Student: The target is a ubiquitin-like domain-containing protein, and the binder is a nanobody. The site mixes oily and aromatic side chains with charges of both signs, so a partner has to cover one kind without stranding the other.

The target sequence is MILVDIYVPSFDKEYDFHLDEKTPISILLEEITEMISQKEQCDMKGNLSELMLCSYESREILTNTKTLKECNVITGSRLLLL

The starting nanobody is QVQLQESGGGLVQAGGSLRLSCAASGRTSSIFLMGWFRQAPGTEREFVAAILLSTDSTYYADSVKGRFTISIDKAKNTVYLQMNSLKPEDTAVYYCAAFVAPSSSRPKLYWGQGTQVTVSS

Tutor: Numbering runs sequentially along each chain, with no antibody scheme, and every mutation is in the binder. All structures and effects here come from computation, not experiment.

Student: Do asparagine in place of Pro107 and threonine in place of Leu109, both in CDR3, weaken the interaction?

Tutor: No, it is predicted to tighten, and this variant becomes the parent sequence. Thr109 lies against target Tyr7, as leucine did, while Asn107 gives up proline's faint contact with target Arg78. Between them, binder Lys108 gains a salt bridge to target Asp5. The loop may sit better, but neither mutation can be credited alone.

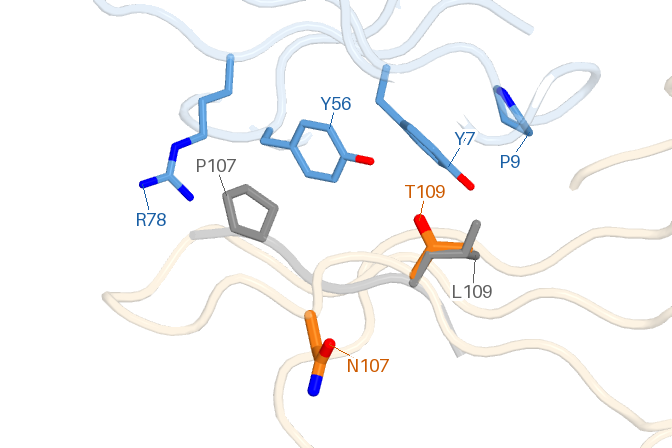
Threonine in place of Leu109 and asparagine in place of Pro107 near target Tyr7 and Arg78, with old side chains gray, new ones orange and target residues blue. The close-ups each come from a single predicted structure, whose polar contacts are dashed; the text counts only contacts that most of the models share.

Student: If glycine in place of Leu33 and alanine in place of Val100 were the only differences from the parent sequence, would binding remain the same?

Tutor: No, predicted binding would fall sharply. CDR1's Leu33 grazed target Leu80 and Leu82, which glycine cannot do, while position 100 still brushes target Tyr56. Binder Phe99 also loses target Pro9, so the trimmed side chains may have been supporting the loops.

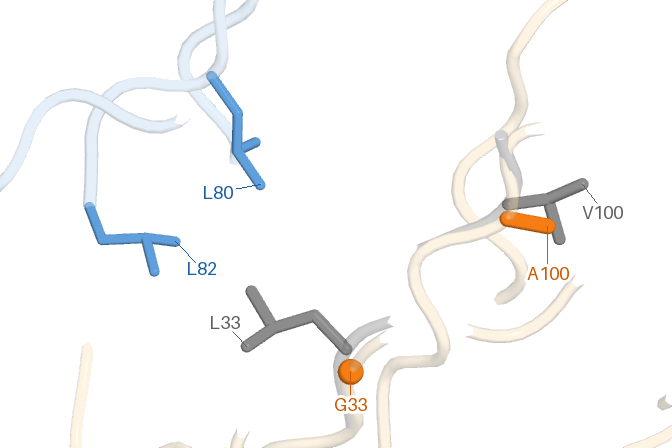
Glycine in place of Leu33 and alanine in place of Val100, with target Leu80 and Leu82.

Student: Leucine in place of Phe32 with lysine in place of Thr109: good idea or bad idea?

Tutor: Bad idea; modelled binding drops. Leu32, in CDR1, keeps target Tyr56 and Arg59 and adds Cys54, and Lys109 forms a salt bridge with target Glu14. Binder Ala101 loses target Arg59, though, and the gains evidently don't compensate for what is given up.

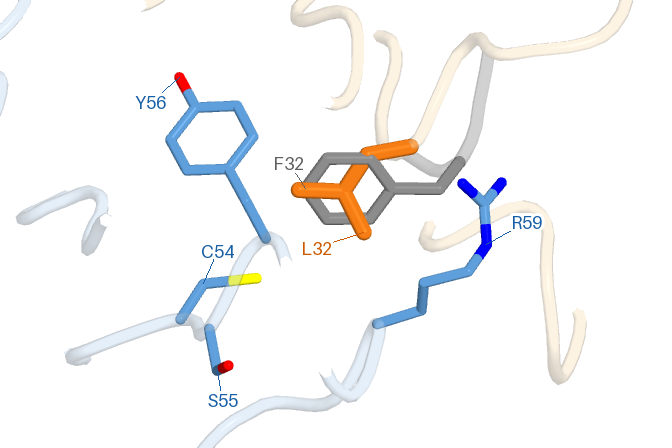
Leucine in place of Phe32, with target Cys54, Tyr56 and Arg59.

Student: Suppose someone swapped in glycine in place of Ser30 and serine in place of Ala101. Would that be an upgrade?

Tutor: Yes, a predicted upgrade, and the new parent sequence. Gly30 just reaches target Arg59, and Ser101 rests against it as alanine did. Binder Lys108 also moves away from target Arg78, which may ease repulsion between their positive charges.

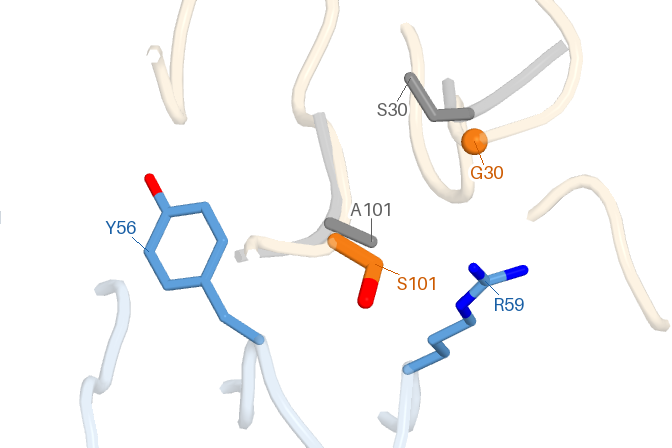
Serine in place of Ala101 and glycine in place of Ser30, with target Tyr56 and Arg59.

Student: Do tyrosine in place of Ala50 and leucine in place of Val100 weaken the interaction?

Tutor: Yes, greatly, in the prediction. CDR2's Ala50 only skimmed target Leu82. Tyrosine presses on both Leu82 and Met52, but framework Phe47 of the binder loses Met52, which suggests crowding. Leu100 stays marginal to target Tyr56, and its share is unknown.

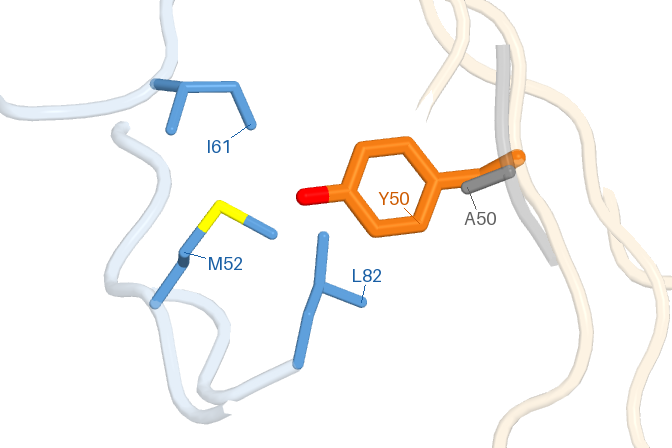
Tyrosine in place of Ala50, with target Met52, Ile61 and Leu82.

Student: With tyrosine in place of Leu52 and isoleucine in place of Phe99, would binding remain the same?

Tutor: No, it is expected to decrease steeply. CDR3's Phe99 spanned target Pro9, Tyr56 and Leu80, and isoleucine misses Tyr56. Tyr52 leans on target Arg59 and Glu60, where leucine merely brushed Arg59. The whole nanobody shifts, and its framework loses contacts with target Pro9, Ser10 and Phe11.

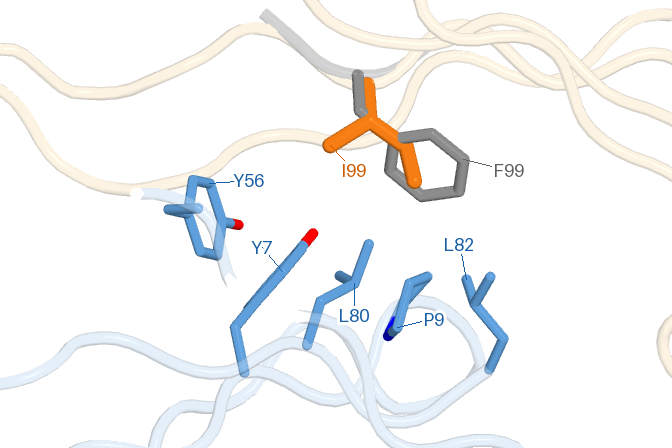
Isoleucine in place of Phe99 near target Pro9, Tyr56 and Leu80, with the old binder laid onto the new pose.

Student: Aspartate in place of Ser29 with alanine in place of Ser104: good idea or bad?

Tutor: Neither, really. Predicted binding holds steady, so the parent sequence stays. Both new residues only graze target Arg59, and the aspartate forms no salt bridge despite its complementary charge.

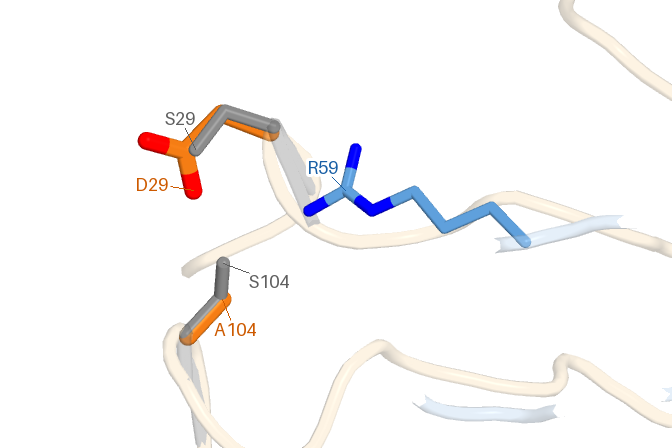
Alanine in place of Ser104 and aspartate in place of Ser29, with target Arg59.

Student: Would phenylalanine in place of Leu33 and tyrosine in place of Pro102 be an upgrade?

Tutor: No, a large computed downgrade. Phe33 makes fuller contact than leucine, meeting target Cys54, Ile61 and Leu82. But Pro102 sat against target Tyr56 and Arg78, and tyrosine leaves both, barely reaching Arg59. Losing proline's rigidity in CDR3 could matter, as could the extra bulk at 33.

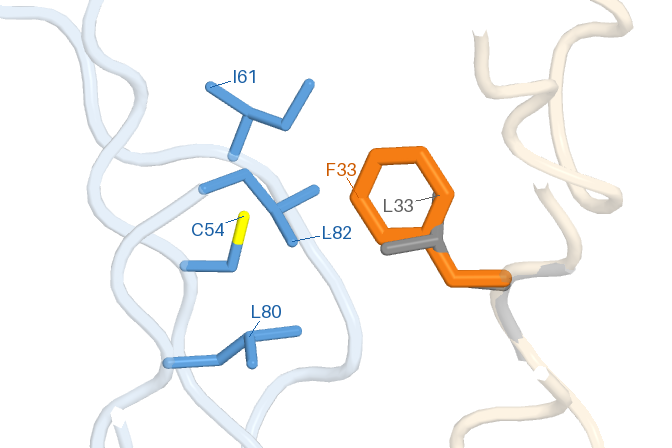
Phenylalanine in place of Leu33, with target Cys54, Ile61 and Leu82.

Student: Do phenylalanine in place of Leu52 and serine in place of Tyr59, both in CDR2, weaken the interaction?

Tutor: Yes, the model has it weakening. Binder Tyr59 covered target Met52 and Ile61, and serine retains only Met52. Phe52 picks up target Cys54, Glu60 and Ile61, apparently without replacing what the tyrosine supplied.

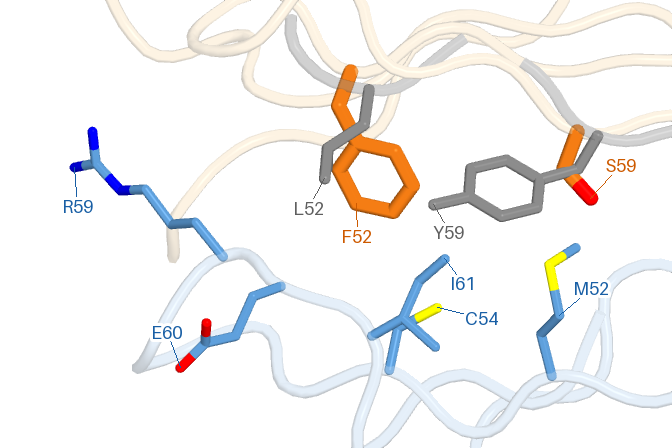
Phenylalanine in place of Leu52 and serine in place of Tyr59, with target Met52, Cys54, Glu60 and Ile61.

Student: If phenylalanine in place of Tyr59 and leucine in place of Phe99 were the only differences, would binding remain the same?

Tutor: No, it would decrease greatly, by prediction. Phe59 preserves contact with target Met52 and Ile61. Leu99 holds target Tyr56 and Leu80 but loses Pro9, and binder Arg45 stops resting on target Ser10. That makes position 99 the likelier cause.

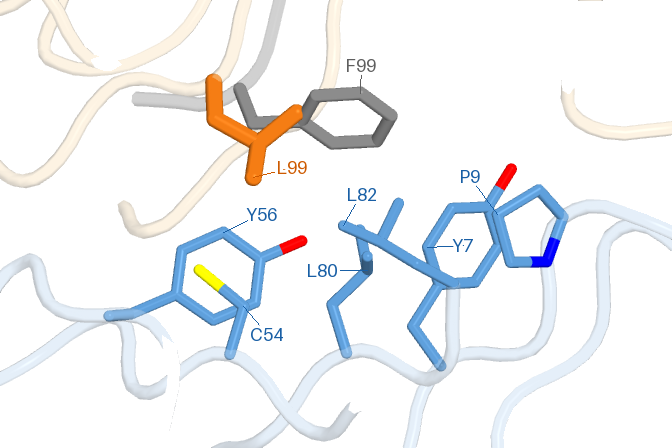
Leucine in place of Phe99, with target Pro9, Tyr56 and Leu80.

Student: Leucine in place of Phe32 by itself: good idea or bad?

Tutor: Bad idea; predicted binding drops a long way. Leucine again touches target Cys54, Tyr56 and Arg59, but binder Thr109 and Trp111 lose their hydrogen bonds to target Tyr56 and Tyr7, respectively. The flat ring probably seats the interface in a way a branched chain cannot.

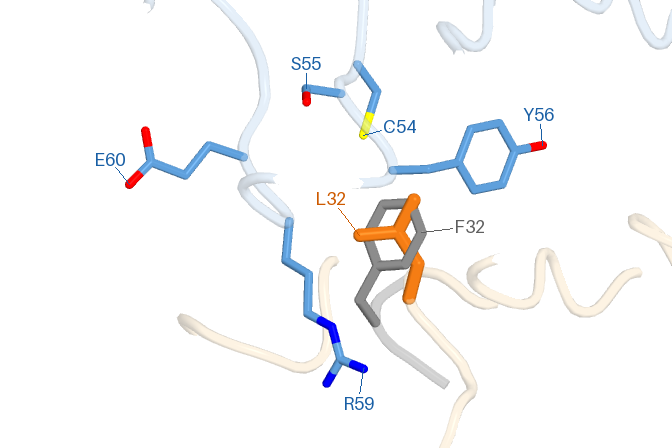
Leucine in place of Phe32, with target Cys54, Tyr56, Arg59 and Glu60.

Student: Would serine in place of Tyr59, alone, be an upgrade?

Tutor: No, a modelled downgrade. Serine again misses target Ile61, binder Phe47 loses target Met52, and binder Trp111 loses its hydrogen bond to target Tyr7. A small polar residue seems a poor cover for this oily patch, which could explain the earlier pairing with Phe52 too.

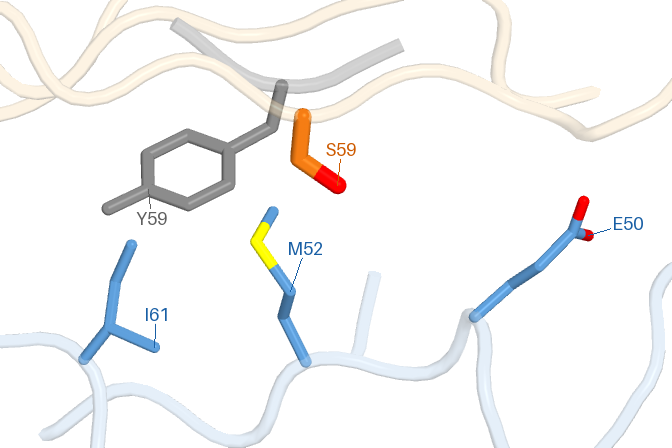
Serine in place of Tyr59, with target Met52 and Ile61.

Student: Do histidine in place of Phe99 and lysine in place of Ser104 weaken the interaction?

Tutor: Yes, it is predicted to weaken. Histidine's smaller, more polar ring keeps target Leu80 but loses Pro9 and Tyr56. Lys104 makes no lasting contact, where serine brushed target Arg59, and binder Lys108 approaches the like charge of target Arg78.

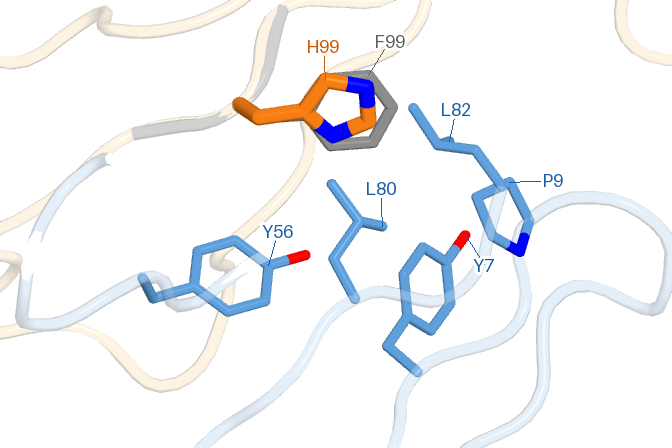
Histidine in place of Phe99, with target Pro9, Tyr56 and Leu80.

Student: With isoleucine in place of Ser54 and asparagine in place of Phe99, would binding remain the same?

Tutor: No, computed binding would fall heavily. Ile54, in CDR2, meets target Arg59 more fully than serine did, but Asn99 loses target Pro9 and scarcely reaches Tyr56 and Leu80. Every replacement of Phe99 has a companion mutation, yet all lose contacts and fare worse, suggesting this hydrophobic spot needs the full ring.

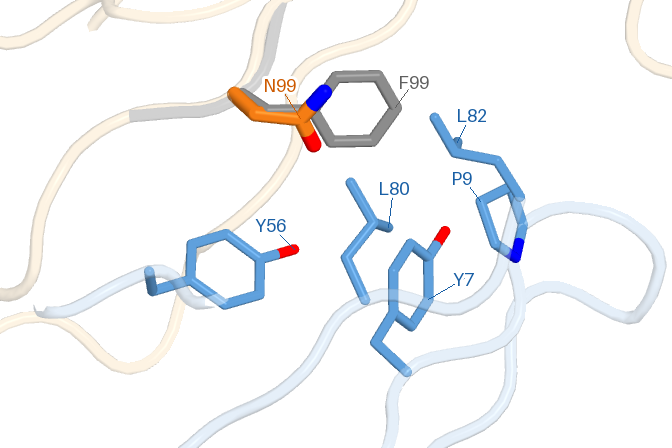
Asparagine in place of Phe99, with target Pro9, Tyr56 and Leu80.

Student: Arginine in place of Lys108: good idea or bad?

Tutor: Neither; predicted affinity hardly moves, and the parent sequence stays. Both side chains form salt bridges with target Asp5 and Glu14 and lie against Tyr56 and Arg78. Arginine brings its charge nearer Arg78, with no evident net cost.

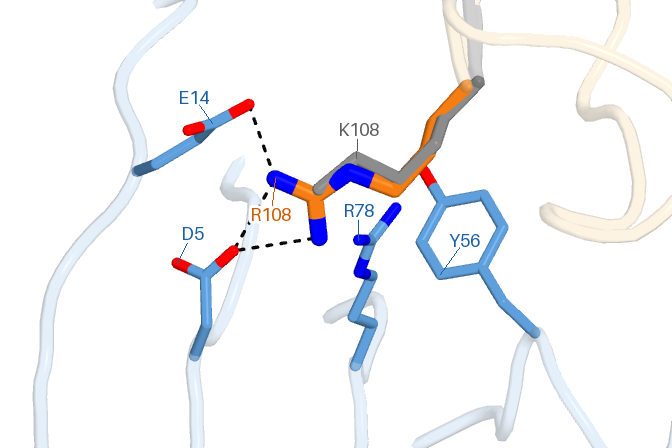
Arginine in place of Lys108, with target Asp5, Glu14, Tyr56 and Arg78.

Student: Suppose someone swapped in glycine in place of Ser104. An upgrade?

Tutor: Yes, an upgrade in the prediction, and it is carried forward. Serine grazed target Arg59, while glycine has no stable contact, so the effect looks indirect. Its flexible backbone may let CDR3 resettle: binder Ser101 now lies against target Tyr56 and hydrogen-bonds to its backbone. However, binder Pro102 leaves Tyr56, and Lys108 nears target Arg78.

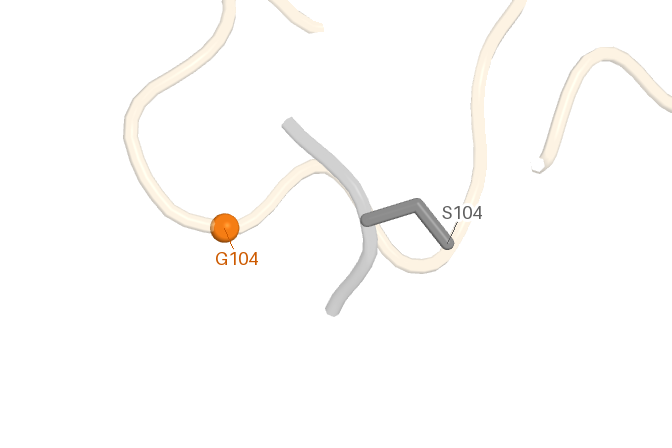
Glycine in place of Ser104, with the old binder laid onto the new pose and no target residue close enough to draw.

Student: Which design comes out best, and what does this target want?

Tutor: That variant is best, with Gly30, Ser101, Gly104, Asn107 and Thr109. It is predicted to bind far better than the start, with a confidently modelled interface.

Its sequence is QVQLQESGGGLVQAGGSLRLSCAASGRTSGIFLMGWFRQAPGTEREFVAAILLSTDSTYYADSVKGRFTISIDKAKNTVYLQMNSLKPEDTAVYYCAAFVSPSGSRNKTYWGQGTQVTVSS

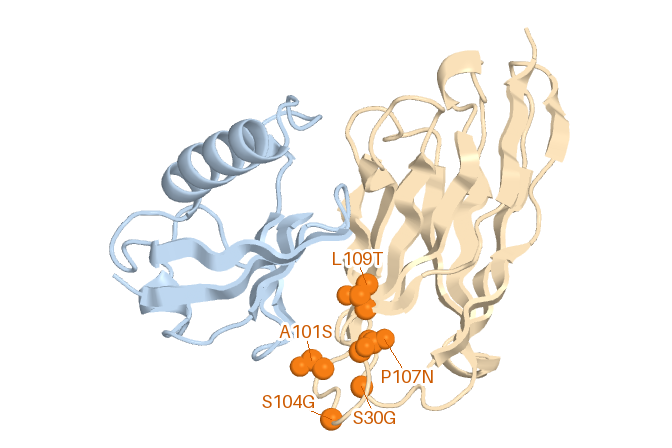
The whole final complex, with the target pale blue, the binder pale orange and side chains that differ from the start as orange spheres.

Tutor: The predictions favor three aromatic anchors on the binder: Phe99 across target Tyr7, Pro9, Tyr56 and Leu80; Phe32 against target Cys54, Tyr56 and Arg59; and Tyr59 over target Met52 and Ile61. The framework helps, with Phe37 and Trp111 on target Pro9, and Phe47 on target Met52 and Leu82.

Around these, they favor lysine or arginine at binder position 108 facing target Glu14, small hydrogen-bonding residues at 101 and 109 beside target Tyr56, and glycine at 104. They disfavor shrinking the anchors and, less certainly because those mutations came in pairs, replacing Leu33 or Pro102, or putting large rings at binder positions 50 and 52. On this surface, an added contact often fails to make up for disturbing existing ones.